# Reading changes to a minibinder against CheD

The target is the probable chemoreceptor glutamine deamidase CheD from Hyphomicrobiales: MFENMARVSVVQRSHYVTSDDKTVLSAVLGSCVAVCAFDETMGIGGMNHMLLPDAREGSQSANSKLYGANLMELLLNELYKKGARRQYLQFKLFGGGKLANNGFDAGERNIEFITEFVKNEKLNVVSSSLGGKSGRRIEFHPVSGRSRQKLLIDKPIETIAPVQTEVIPETGTMELF

The starting design is a 68-residue minibinder: QFFFDGLSPAEKRILRRILRRLMNDPENSAALRELAEEALMDLNDEEQADIIWIYVGKGDPPDETYIN

A model of the two together, with the target as the first chain:
Amino acid sequence: MFENMARVSVVQRSHYVTSDDKTVLSAVLGSCVAVCAFDETMGIGGMNHMLLPDAREGSQSANSKLYGANLMELLLNELYKKGARRQYLQFKLFGGGKLANNGFDAGERNIEFITEFVKNEKLNVVSSSLGGKSGRRIEFHPVSGRSRQKLLIDKPIETIAPVQTEVIPETGTMELF
Amino acid sequence: QFFFDGLSPAEKRILRRILRRLMNDPENSAALRELAEEALMDLNDEEQADIIWIYVGKGDPPDETYIN
């Protein structure tokens, strides 16, 4: 499915919508969330790369909700402009990892926003992979809605005899490996 | 997405340290911190050969890759 396709990277605070069945959208996510939306019937899909501002950027909780809602509206309006239909839209959510060690939890804030948004707007979320302690690379095929991810870890600087025979992934929760 | 070709192993180590500092500094903007996170993850991607792709969705393998 993903072989021999053109990759388009979706950068922070942007979105991309296409009906080209030879295009795969890609993002590398730390604490950001990617929202993937697709209409299989019309063969149209898109992704946004959502990052909410924190308090130091002049935002309060309410301002962050307005900002996140606007990012979602930009994605959805572009989908509708290109012919997607609301009753056929399905959604997949990725990201929200906790990579920083000193009290920042942008991932949790992003997850809280999107979880509440999809519930309040009654969006059809068909799968999600949120949270954890890893970054991700995701790939999403907008026309079919197929998606995949790799969990990426930050390796510490090794000194002498690192011993790492088992890795990975998110624990306990059932990541396949 | 991020282009680190041409960096030596020593230069990559320095870059990782800089990126970790940027992502962990509370004085940096959220945009800069997340950009540093993404760059660090992309820099490490080539070195994690045993990471596999996991398909995610209603038509994907019916294993436990779904997280509610």

The binder's first helix lies against target L99 to N102 and reaches target D154. Its second helix runs from target D54 past G30 and S31 to R137 and L152. A binder loop then follows the target strand from S147 to K150, pairing with it through backbone hydrogen bonds.

All structures here are computed, and each outcome is a prediction drawn from the modeled interface rather than a measurement. Each mutant is made from the running best, initially the starting design, and compared with it.

## Mutant 1: W53F

Problem: Binder loop residue W53 rests against target R137 to E139 and R148 to K150. What does a smaller aromatic ring do here?

Solution: Predicted binding is reduced, so W53 stays. No reliable pose emerges from which to read new contacts. This design may depend on the broad tryptophan ring to settle its loop.

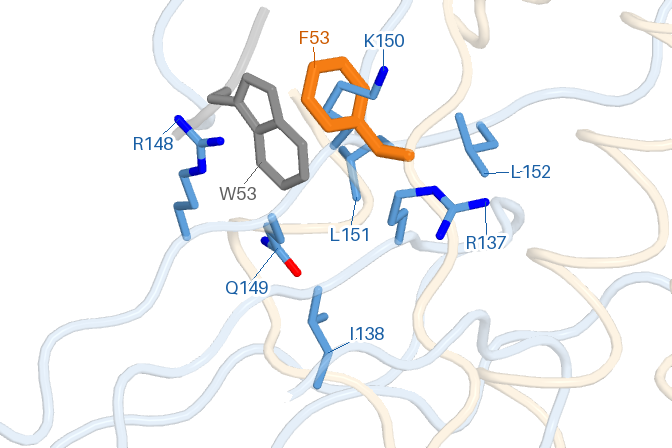
W53F overlaid on the earlier pose, with the old side chain gray, the new one orange and target residues, including R137 and R148 to K150, blue. Here and below, any dashes link polar atoms that lie close in one sampled model; only those that persist from model to model count as bonds in the text.

## Mutant 2: Q1Y

Problem: The binder's first residue, Q1, touches target S9 and hydrogen-bonds to it. How does tyrosine fare?

Solution: The change reduces predicted binding and is dropped. The binder cannot be placed with confidence, so a poor fit for the bulky ring is only a guess.

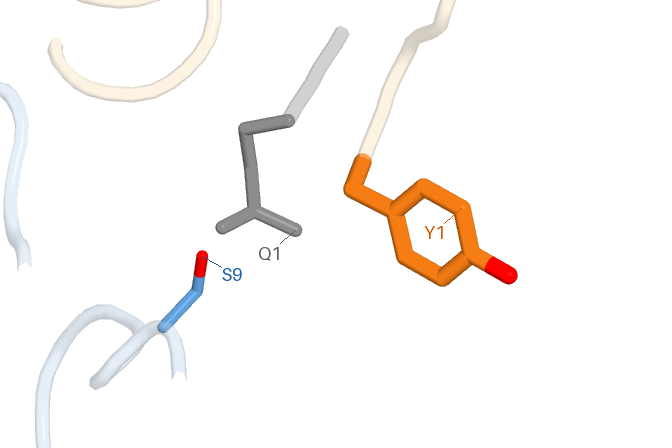
Q1Y overlaid on the earlier pose, beside target S9.

## Mutant 3: M41Q

Problem: M41, in the binder's second helix, leans on target L99. What follows from making it glutamine?

Solution: Predicted binding is reduced, and M41 remains. The pose is too uncertain to interpret, but a polar amide is probably a poorer partner for leucine than the nonpolar methionine.

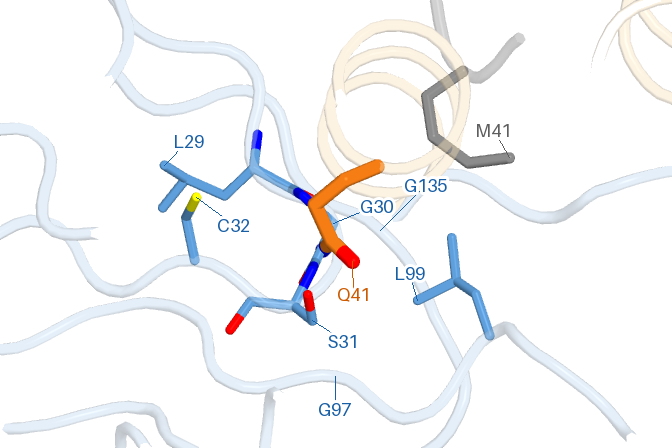
M41Q overlaid on the earlier pose, near target L29, G30 and L99.

## Mutant 4: A30P

Problem: Early in the second helix, binder A30 touches target E57 and hydrogen-bonds to it through its backbone. What does proline do?

Solution: Predicted binding is essentially unchanged, and A30 stays. The pose shifts, P30 meets target D54 and R56, and the backbone of binder Q48 bonds to target K150. These contacts may offset the loss of those with target E57.

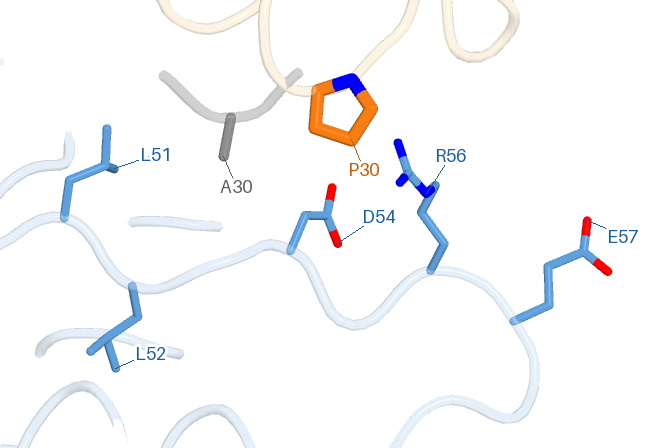
A30P with target D54, R56 and E57.

## Mutant 5: Y66L

Problem: Y66, in the binder's tail, has no lasting contact with the target. Does leucine make a difference?

Solution: Predicted binding stays about level, so the change is set aside. L66 also makes no steady contact, which probably explains the result, although a few contacts change elsewhere.

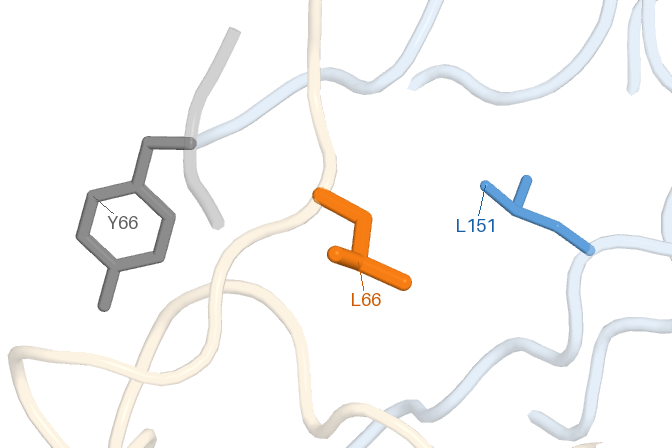
Y66L near target L151, with the old binder overlaid on the new pose.

## Mutant 6: E34R

Problem: Binder E34, in the second helix, lies against target L51. What happens when its charge is reversed?

Solution: There is little change in predicted binding, and E34 is retained. In a shifted pose, R34 still touches target L51 and hydrogen-bonds to target Q12, but sits near the positive target R13. Repulsion may cancel the benefit of the new bond.

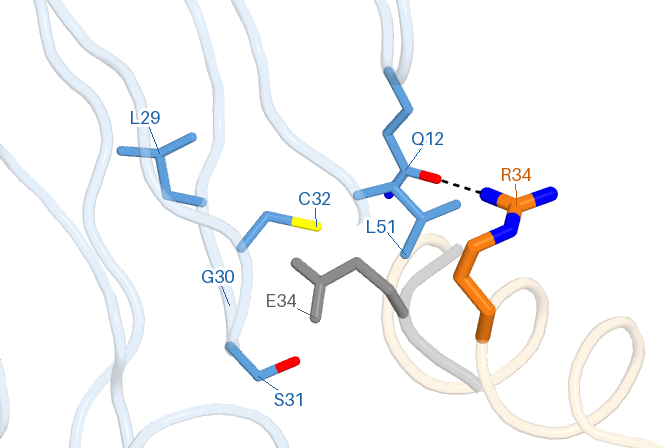
E34R with target Q12 and L51.

## Mutant 7: M23V

Problem: M23, in the binder's first helix, contacts target L99. How does the shorter, branched valine compare?

Solution: Predicted binding is about the same, and the running best stands. V23 touches target A100 instead, apparently trading one small nonpolar contact for another.

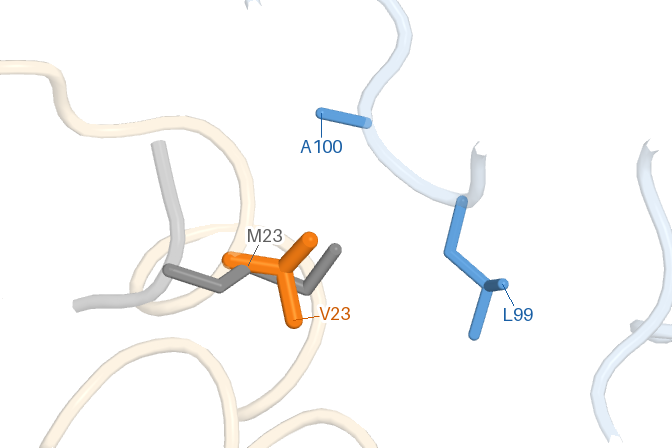
M23V beside target L99 and A100.

## Mutant 8: L35M

Problem: Binder L35 sits in the second helix without a steady target contact. What does a flexible methionine do?

Solution: It leaves predicted binding effectively unchanged and is not kept. M35 only grazes target Q12, probably too lightly to matter.

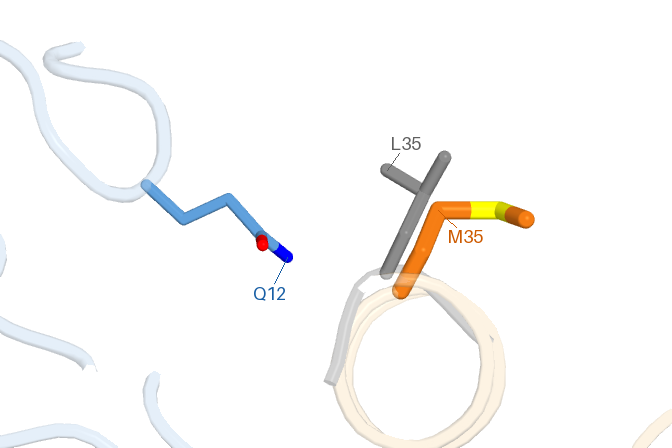
L35M near target Q12.

## Mutant 9: E38L

Problem: Binder E38, in the second helix, just brushes target Q12. What comes of placing leucine here?

Solution: Predicted binding holds roughly steady, so E38 stays. L38 nestles against target V28, L29, G30 and L99, but the pose shifts. Binder R20 loses its bonds to target D154 and K155, and binder M23 leaves target L99. Gains and losses seem to balance.

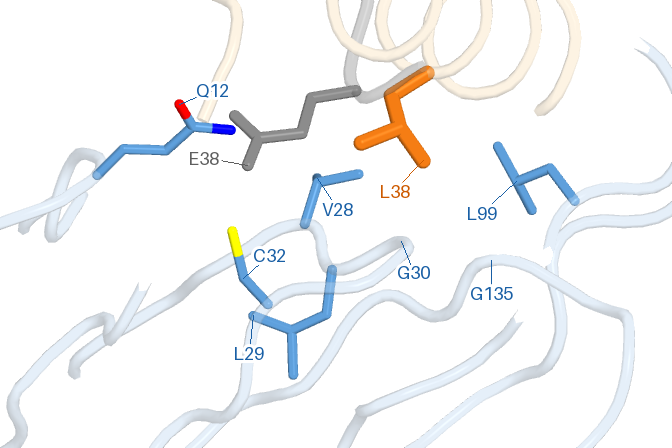
E38L with target V28, L29, G30 and L99.

## Mutant 10: M23K

Problem: Binder M23 offers target L99 a nonpolar surface. What if it becomes a charged lysine?

Solution: Predicted binding is largely unchanged, and the change is left behind. The pose moves, K23 finds no steady partner, and binder D42 meets target V28. Together with M23V, this suggests that the contact between binder position 23 and target L99 is dispensable.

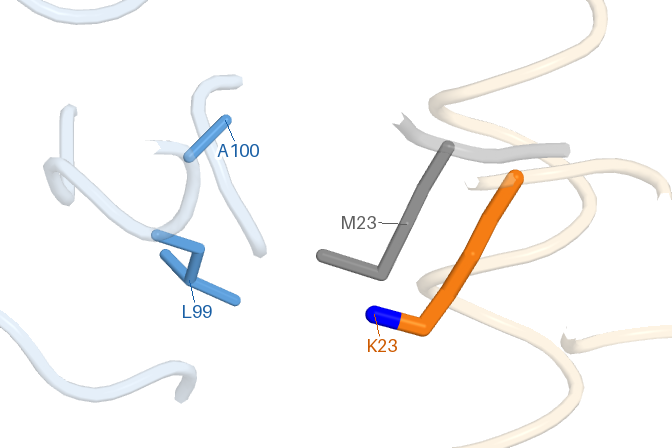
M23K near target L99 and A100.

## Mutant 11: E64D

Problem: Binder tail residue E64 makes no steady target contact. Does shortening it to aspartate matter?

Solution: Predicted binding hardly moves, and E64 remains. D64 keeps the charge and likewise has no partner, so the interface probably feels little difference.

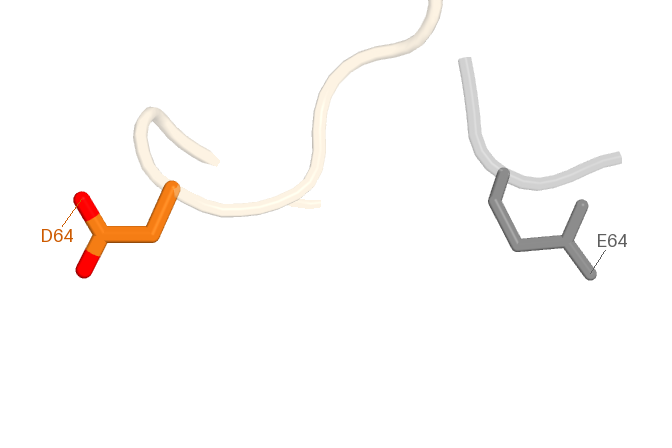
E64D with the old binder overlaid on the new pose and no target residue close enough to draw.

## Mutant 12: Q1H

Problem: Binder Q1 hydrogen-bonds to target S9 and rests against it. How does histidine fare?

Solution: Predicted binding is about unchanged, so Q1 stays. H1 has no lasting contact, and the shifted pose lacks the salt bridge from binder D45 to target K150. The bond to target S9 thus seems optional, and its loss alone is unlikely to explain Q1Y.

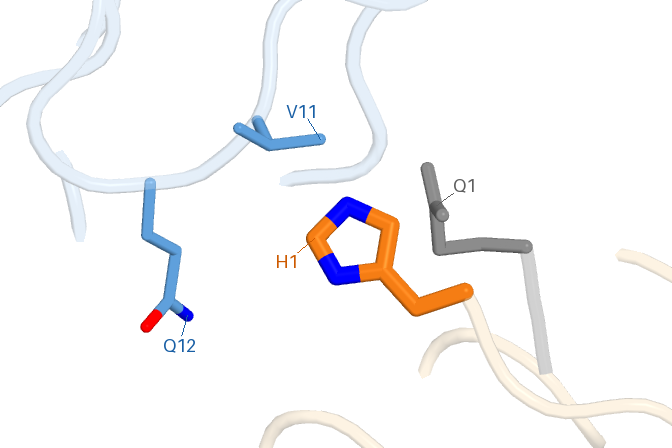
Q1H near target V11 and Q12, with the old binder overlaid on the new pose.

## Mutant 13: E64V

Problem: Binder E64 is acidic and has no regular partner on the target. What does removing its charge with valine do?

Solution: The change leaves predicted binding much the same and is not adopted. V64 makes no steady contact either, consistent with a position outside the interface.

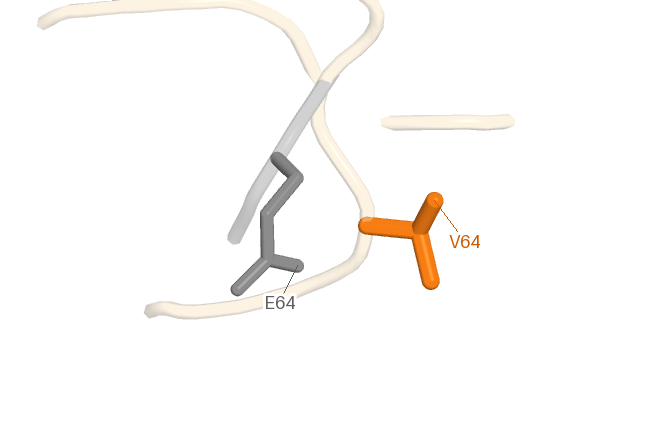
E64V with the old binder overlaid on the new pose and no target residue within drawing range.

## Mutant 14: I51E

Problem: Binder I51, in the loop after the second helix, lies against target K150. What happens with glutamate?

Solution: Predicted binding is improved, and this mutant becomes the running best. E51 still lies against target K150, while the pose shifts and binder D45 loses its salt bridge to that lysine. A negative charge may suit this positive part of the target, but E51 shows no salt bridge, so the contacts do not fully explain the gain.

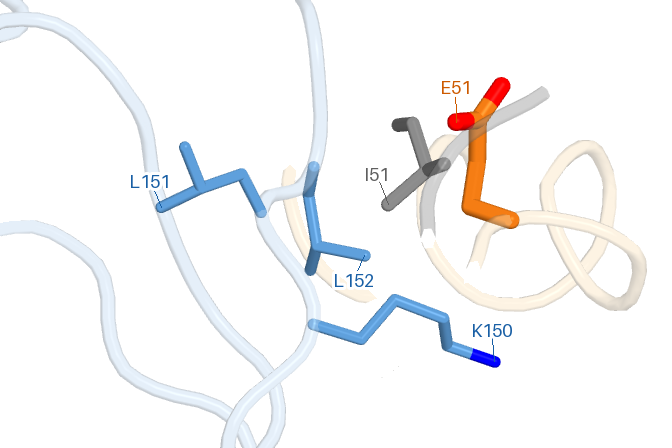
I51E with target K150, L151 and L152.

## Mutant 15: N44L

Problem: In the running best, binder N44 of the second helix only skims target L152, I153 and D154. How does leucine compare?

Solution: Leucine improves predicted binding and joins I51E in the running best. L44 sits against target L152 and D154, and among other adjustments binder M41 gains contact with target L29. A nonpolar side chain probably covers target L152 better than the amide does.

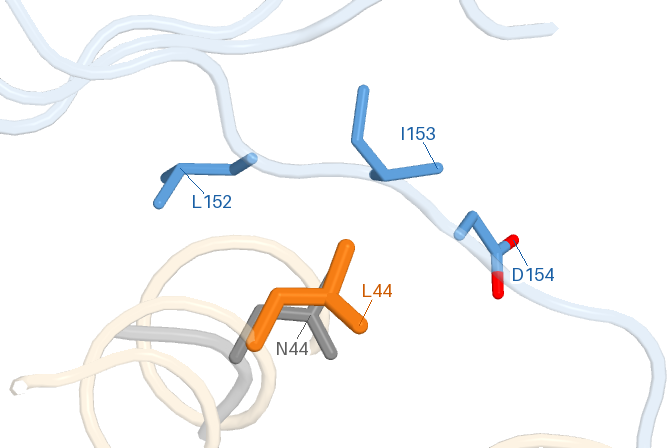
N44L with target L152, I153 and D154.

## Mutant 16: W53F

Problem: With E51 and L44 in place, binder W53 contacts target R137, E139 and R148 to K150. What does phenylalanine do here?

Solution: Predicted binding is improved, and W53F is carried forward. F53 touches the same target residues, and binder Q1 regains a hydrogen bond to target S9. The same change reduces predicted binding in the starting design, so its effect depends on the background. I51E, N44L or both may position the loop to suit a smaller ring, though the contacts leave this unresolved.

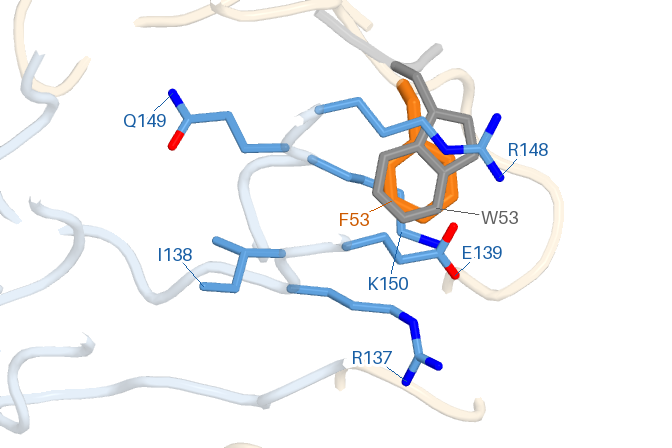
W53F with target R137, E139 and R148 to K150.

## Mutant 17: R13E

Problem: The binder's own R13, in the first helix, has no steady target contact. What does reversing its charge do?

Solution: Predicted binding is practically unchanged, and the arginine stays. E13 has no lasting partner either, which suggests that charge here matters little to the interface.

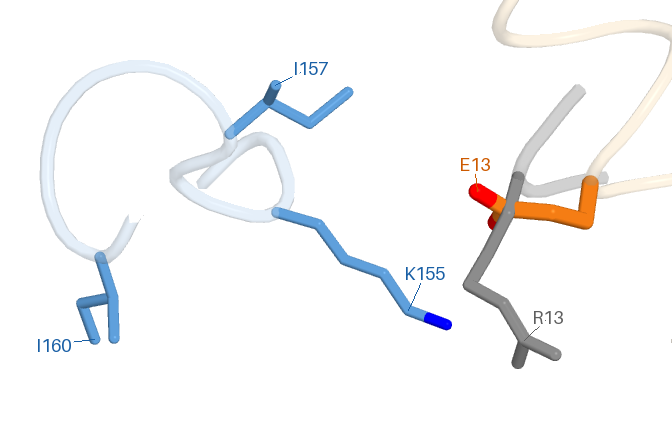
Binder change R13E near target K155, I157 and I160.

## The design with I51E, N44L and W53F

The overall best design carries these three changes: QFFFDGLSPAEKRILRRILRRLMNDPENSAALRELAEEALMDLLDEEQADEIFIYVGKGDPPDETYIN

Its predicted binding is greatly improved over the starting design, and its interface is modeled with confidence.

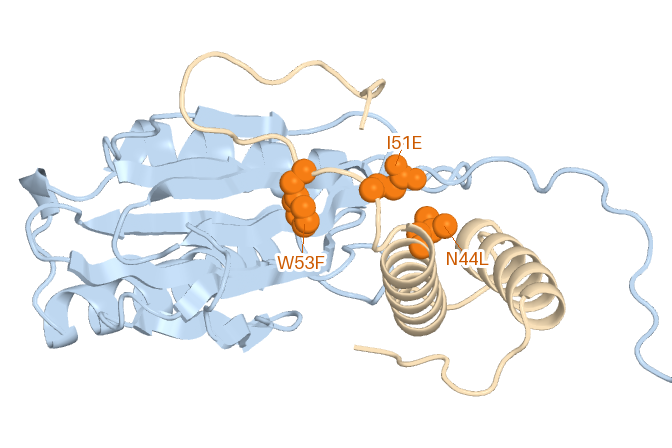
The final complex, with the target pale blue, the binder pale orange and the side chains changed by N44L, I51E and W53F as orange spheres.

## What CheD wants from a binder

The predictions favor a loop that pairs with the target strand, through the backbones of binder I54 and V56 at target Q149 and S147. Beside it, they favor glutamate at binder position 51 near target K150, and an aromatic ring at 53 across target R137 and R148 to K150. Tryptophan is preferred in the starting design, and phenylalanine once E51 and L44 are present.

On the second helix, they favor nonpolar side chains: methionine at binder position 41 against target L99, and leucine at 44 against target L152. The final model also pairs binder R16 and R20 with target D154, binder R33 with target D54, binder E37 with target S31, and binder D45 with target R137, although no mutant tests those positions directly.

The predictions argue against glutamine at binder position 41 and tyrosine at 1, at least in the starting design. They offer little reward for changes away from the interface, or for new contacts that come at the cost of existing ones.